# Shaping a minibinder for a bacterial EndoU domain

The target is an EndoU nuclease domain-containing protein from Bacillaceae, possibly just one domain of it. The binding site spans several strands and the loops beside them. Every structure here is computed, and every binding outcome is inferred from those structures without measurement.

Target sequence: MKHIYHGEINWRGEAVGYHHESMMGGKIILGTEKKPDSNGVYEAKVEVEGKEKTFKSSFFPKEWDRVQVLQAINEAFENKKYIKGNRYSGVSASGIPIIICLNKKGTIITAFPVYKGG

Starting binder, 78 residues: MKLAEKLTFGGKTIEVWYNVEDGKPISPIVAKLTHDGKTYTVDIELDENAEDPEQEFNQTGNQAMDFVVDEQEEAEEQ

Predicted structure:
Amino acid sequence: MKHIYHGEINWRGEAVGYHHESMMGGKIILGTEKKPDSNGVYEAKVEVEGKEKTFKSSFFPKEWDRVQVLQAINEAFENKKYIKGNRYSGVSASGIPIIICLNKKGTIITAFPVYKGG
Amino acid sequence: MKLAEKLTFGGKTIEVWYNVEDGKPISPIVAKLTHDGKTYTVDIELDENAEDPEQEFNQTGNQAMDFVVDEQEEAEEQ
Repeated sequence: MKHIYHGEINWRGEAVGYHHESMMGGKIILGTEKKPDSNGVYEAKVEVEGKEKTFKSSFFPKEWDRVQVLQAINEAFENKKYIKGNRYSGVSASGIPIIICLNKKGTIITAFPVYKGG
Repeated sequence: MKLAEKLTFGGKTIEVWYNVEDGKPISPIVAKLTHDGKTYTVDIELDENAEDPEQEFNQTGNQAMDFVVDEQEEAEEQ
């Protein structure tokens, strides 16, 4: 597949840093960002259509572009290990732990960095 | 069950439900999506022994929503 984006999130989480707000239009709620960890990963609350989403989201470093995000996910995919259910864990070349969730067909449904701050 | 989330977007309504035992969320986390009068449901396993229970709850809730959207999109695009 040309696209690392093959298990693409482009119809589910196009915006960099939201990584699977496939409900699109998610906005980071000002003042809710946690301090980035040593890898630059952070957590924040998001708003969807004027309502705060219950589940916080983790984000790749703010300065990354979409290509860097997809590269990291692909790197983690290449060394992924099964955890449970639909979840796998891999590590990017930069050392970010990434959870990758696959459906039964092996398609990446979601992938997100693991925040180690706090 | 308790309602954790209800969002509406793009003609879709997603609800996320969960059960509680001893004051803690337990498996499964259930996402239900309604679109064009059709309903889709997925159950996602919660690690009840996670070292960071809040992070686990957030990750699992988000996963449930992503998976139910995928199920709806695959079903309606075929």

The binder's first strand lies along target residues K51 to F55, while its helix runs from target F55 past R87 to I109. Each variant swaps binder residues and is compared with the working design, the best so far.

## The helix and the first strands

The first variant carries Q63P and E74Q, and is predicted to bind far less readily. In the starting helix, Q63 hydrogen-bonds to target R87 and touches C101, while E74 forms a salt bridge with target K105. The variant yields no reliable placement on the target. Proline may disrupt the helix, but the swaps cannot be judged separately.

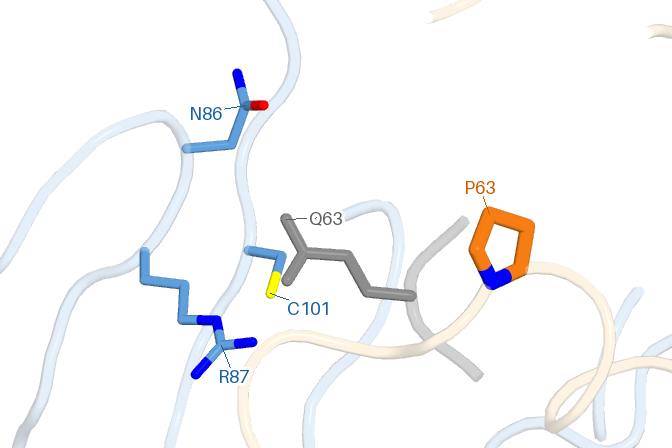
Q63P laid onto the earlier pose near target N86, R87 and C101, with the old side chain gray, the new orange and target residues blue. Dashes in these pictures mark polar contacts in a single prediction; a bond that most other predictions lack is treated as absent in the text.

For E5I with V16I, modelled binding is much weaker than the working design's. On the first strand, E5 hydrogen-bonds to target T54 and lies against K53 and F55; isoleucine keeps only K53. On the second strand, position 16 still touches target F55. The lost hydrogen bonds are a plausible cause, though neither swap is isolated.

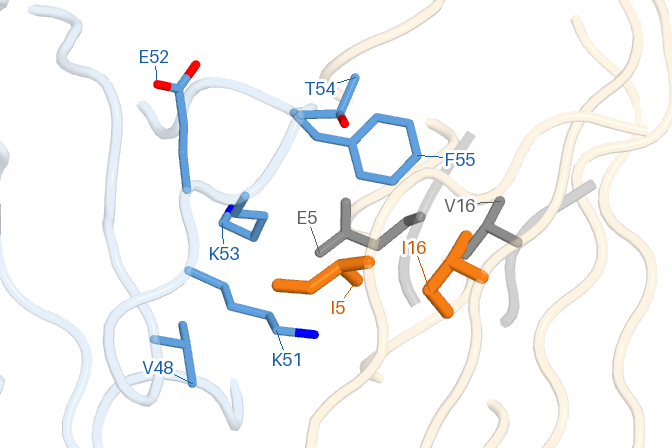
E5I and V16I beside target K51 to F55.

With Q63E and D70Y applied, predicted binding is enhanced. Binder E63 turns the hydrogen bond with target R87 into a salt bridge, keeps C101 and adds a hydrogen bond to N86. Further along the helix, Y70 gives up aspartate's hydrogen bond to target N103 and rests its ring against T107 and I109. Either change could help, and both enter the working design.

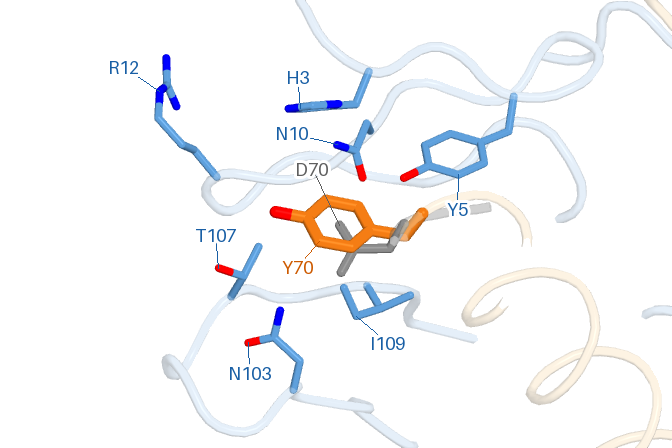
D70Y near target N103, T107 and I109.

## The first strand

Given E5K, the binder is expected to bind less readily. Lysine only grazes target T54, and the backbone hydrogen bonds from binder A4 to target T54 and binder K6 to target K51 disappear. Together with the isoleucine variant, this suggests that glutamate helps hold the strand against a lysine-rich loop.

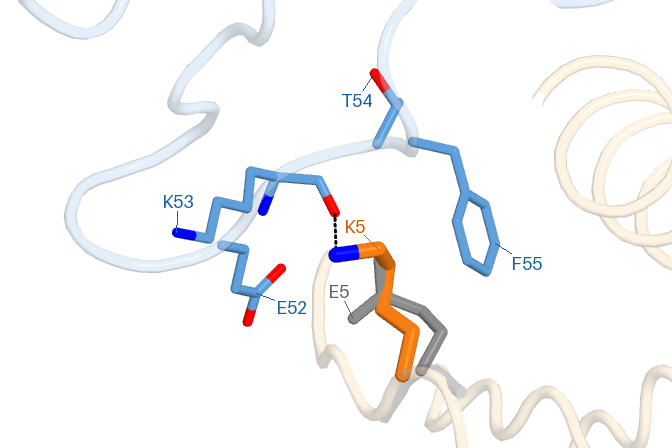
E5K beside target K53, T54 and F55.

The F9H variant has computed binding on par with the working design's. Binder F9 touches target E49; histidine adds a hydrogen bond to it and reaches M24 and V48. These extra contacts bring no evident gain, and F9 stays.

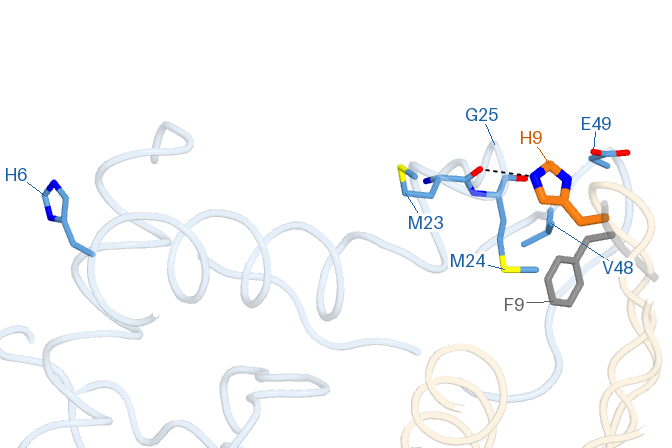
F9H near target M24, V48 and E49.

With F9E applied, binding is predicted to be maintained. Glutamate touches target V48 and E49, apparently tolerating the like charge of E49. Position 9 seems permissive, and the working design is unchanged.

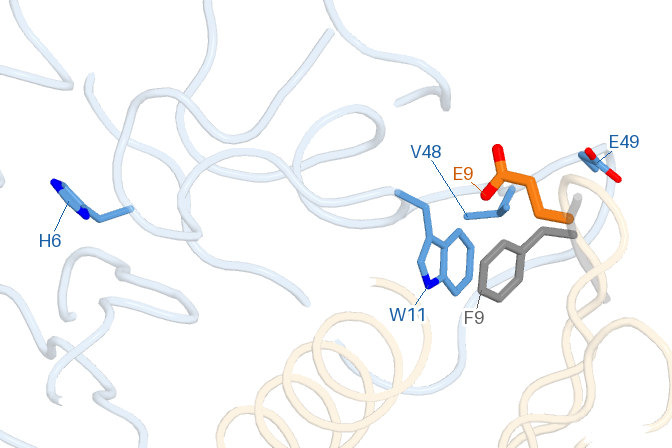
F9E near target V48 and E49.

## Along the helix face

Carrying E63Q and Y70F, the binder is predicted to bind less readily. Restoring glutamine removes the salt bridge to target R87 and the hydrogen bond to N86, leaving a hydrogen bond to R87. Binder F70 keeps target T107 and I109 and adds I4. The lost charge looks the likelier cause, but the missing tyrosine hydroxyl may also matter.

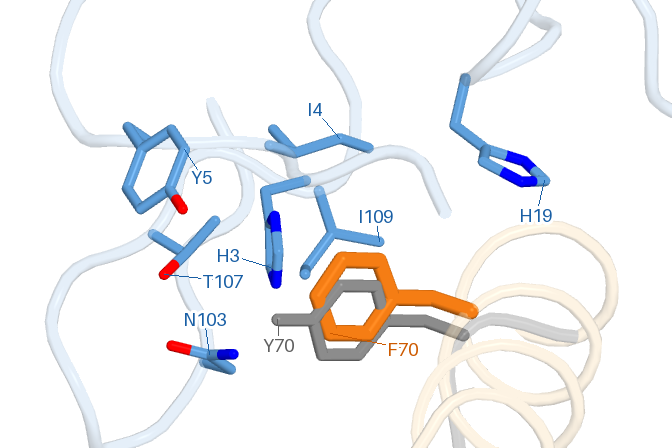
Y70F near target I4, T107 and I109.

For F67W, modelled binding is weaker than the working design's. Binder F67 sits in a patch formed by target N86, C101, L102, N103 and I109. Tryptophan loses C101, while binder E63 loses its hydrogen bond to target N86 and binder Y70 leaves target T107. The larger ring probably fits poorly and unsettles its neighbours.

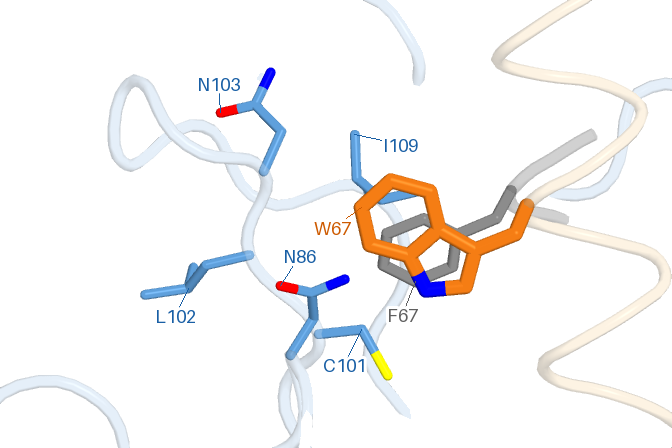
F67W among target N86, C101, L102, N103 and I109.

With E56F applied, predicted binding is greatly reduced. Binder E56 forms salt bridges with target K84 and R87, whereas phenylalanine finds no lasting partner. This positively charged spot appears to need an acid.

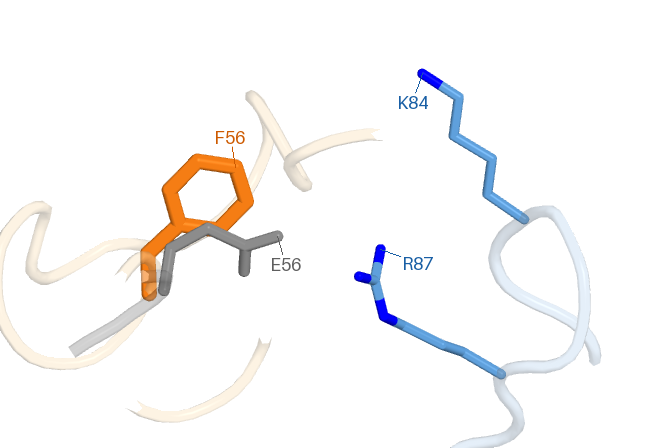
E56F near target K84 and R87.

With M65P, the binder is expected to bind far less readily. Methionine lies against target K53 and F55; proline touches W11 instead. The whole pose shifts, and binder E5 loses its hydrogen bonds to target T54. Proline lacks the backbone NH that a helix uses, so distortion may compound the lost packing.

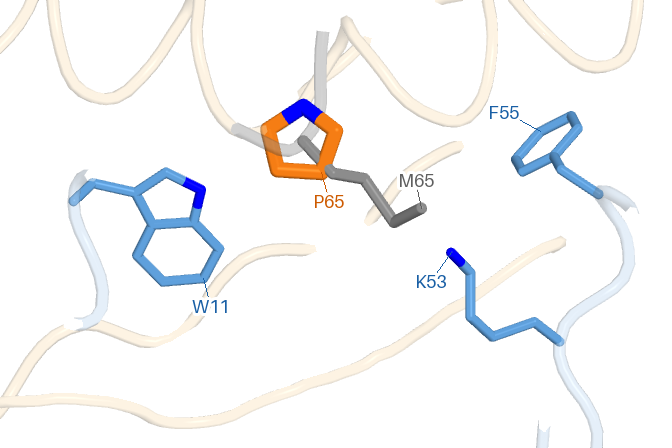
M65P near target W11, K53 and F55.

The N58D variant has stronger computed binding than the working design. Binder N58 touches target F55 and K56 and hydrogen-bonds to the K56 backbone. Aspartate keeps the packing and trades that bond for a salt bridge with K56, while binder Q55 gains a hydrogen bond to target E43. Adding a complementary charge with little change in shape probably explains the gain. D58 joins the working design.

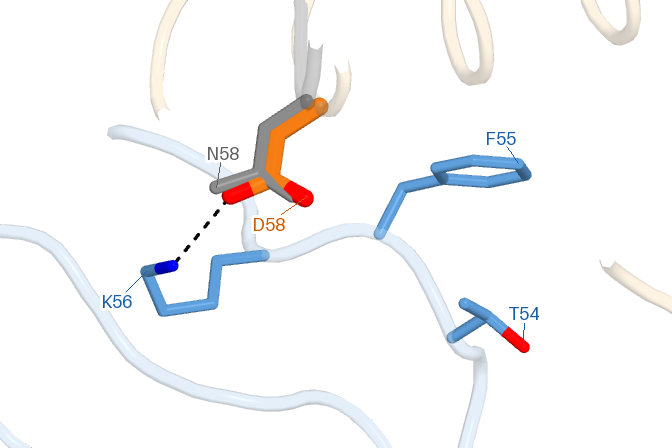
N58D beside target T54, F55 and K56.

## The periphery and the central interface

With V20A applied, binding is presumably maintained, judging by the prediction. Neither side chain at this binder loop position makes steady contact with the target, and V20 stays.

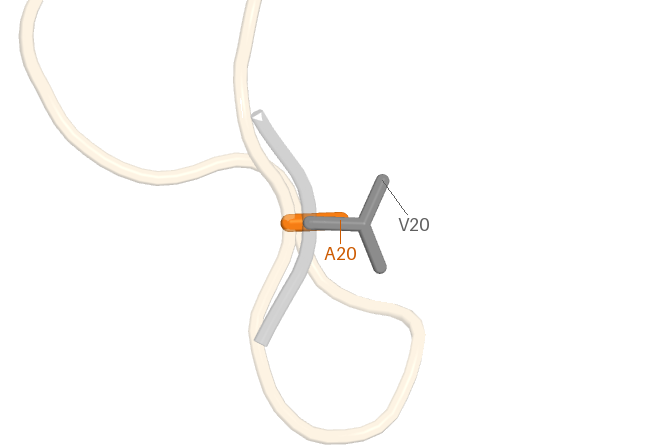
V20A, with no target residue close enough to draw.

Given K6T and F67M, the binder is predicted to bind far less readily. Binder T6 preserves the backbone hydrogen bond to target K51. M67 keeps target N86 and I109 but loses C101, L102 and N103, and the hydrogen bonds from binder Q59 to target R87 and binder E63 to target N86 vanish. Losing the ring is a likely contributor, though K6T may share the blame.

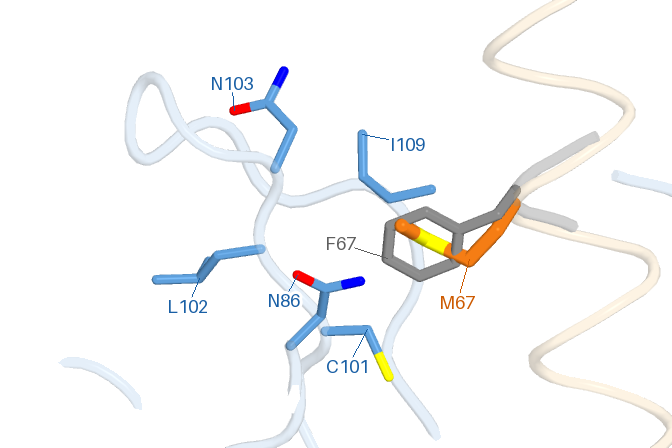
F67M among target N86, C101, L102, N103 and I109.

For N62L, modelled binding is much weaker than the working design's. In the helix, N62 hydrogen-bonds to target K53 and the K56 backbone. Leucine is similar in size but its side chain cannot make these bonds, which may explain why the variant finds no trustworthy pose.

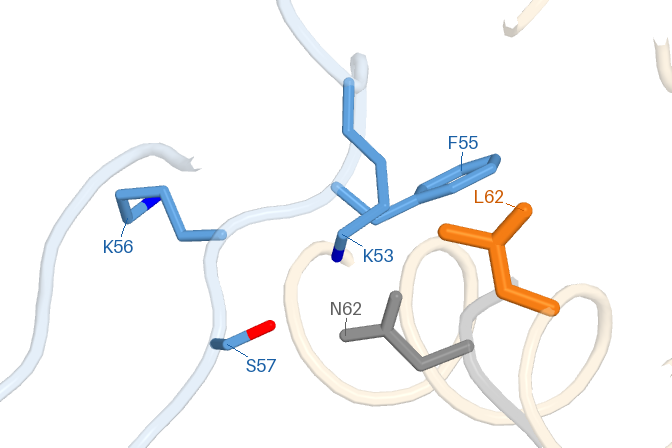
N62L laid onto the earlier pose near target K53, F55, K56 and S57.

With Q59H and F67M applied, predicted binding is reduced. Binder H59 keeps target F112 and adds I99, but lacks glutamine's hydrogen bond to R87. M67 again reaches only target N86 and I109. Both methionine variants fall behind, which points toward position 67, although the contacts do not clearly explain why this drop is smaller.

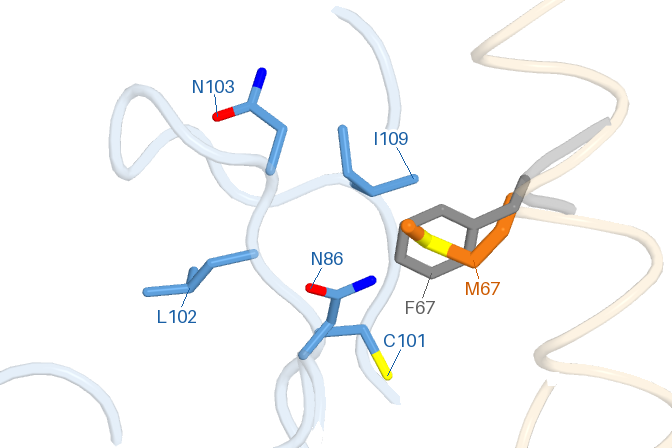
F67M, from the variant with Q59H, near target N86, C101 and I109.

## The middle and end of the helix

Carrying E77A, the binder is expected to bind as before. This position at the helix tip has no stable target contact with either residue, and E77 stays.

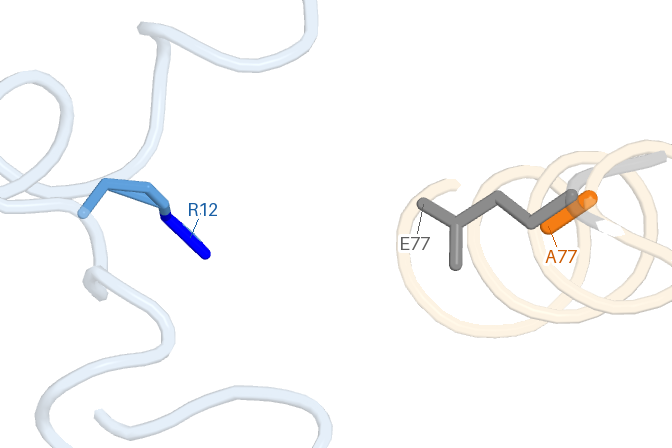
E77A with target R12.

For E63L with E73D, computed binding is weaker than the working design's. Binder L63 touches target R87, C101 and F112 but forfeits the R87 salt bridge and the N86 hydrogen bond. Position 73 stays clear of the target throughout. As in the variant that restored glutamine, losing the acid at 63 is the likely, though unproven, cause.

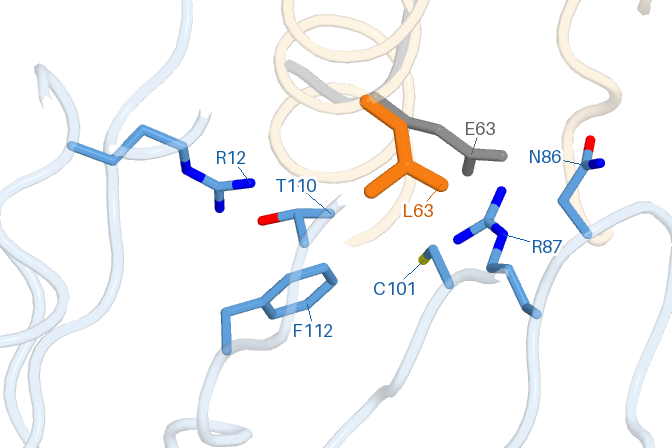
E63L near target N86, R87, C101 and F112.

With L46Q and F67V applied, binding is predicted to be reduced. In a binder loop, position 46 goes from brushing target K84 to forming a backbone hydrogen bond with it. V67 retains only target I109 from the phenylalanine patch. Valine is probably too small to fill that space, though the loop swap may contribute.

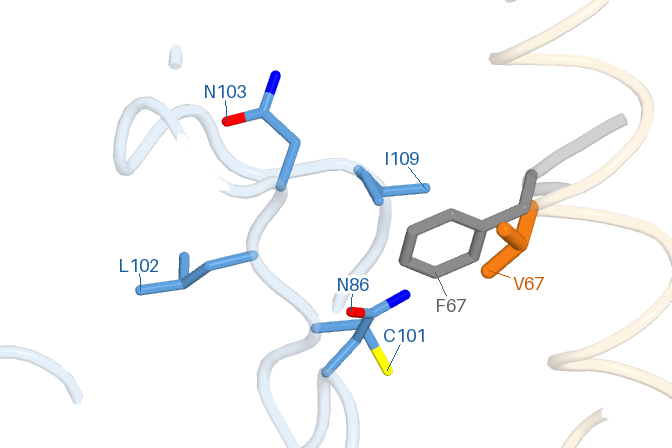
F67V near target N86, C101, L102, N103 and I109.

## The interface as a whole

The best design carries N58D, Q63E and D70Y. Its predicted binding is far better than the start's, and its interface is modelled with confidence.

Final sequence: MKLAEKLTFGGKTIEVWYNVEDGKPISPIVAKLTHDGKTYTVDIELDENAEDPEQEFDQTGNEAMDFVVYEQEEAEEQ

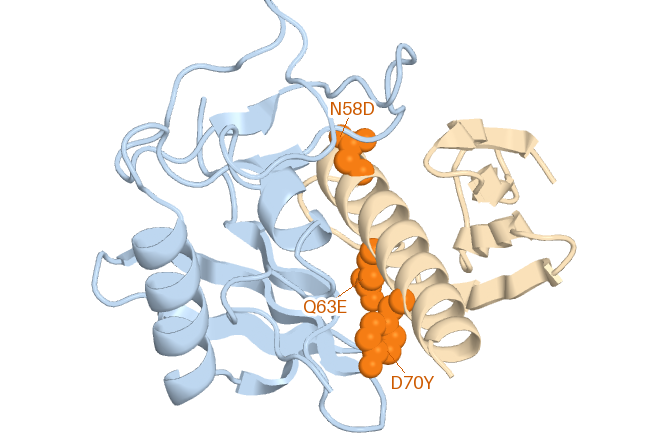
The final complex, with the target pale blue, the binder pale orange and side chains that differ from the start as orange spheres.

The predictions favor acids facing the target's basic residues: binder E56 and E63 toward target R87, and binder D58 toward target K56. They also favor precise hydrogen bonding, from binder E5 to target T54 and from binder N62 to target K53 and the K56 backbone.

Packing supplies the rest. Phenylalanine is the preferred residue among those tried at binder position 67, in the target patch around C101 and I109. Binder M65 rests against target F55, and binder Y70 against target T107 and I109, although tyrosine's own contribution is never isolated. Binder positions 9, 20 and 77 tolerate the swaps tried.

The predictions argue against proline within the helix, lysine at position 5, hydrophobic replacements for the polar anchors at 5, 56, 62 and 63, and a bulkier ring or a non-aromatic side chain at 67.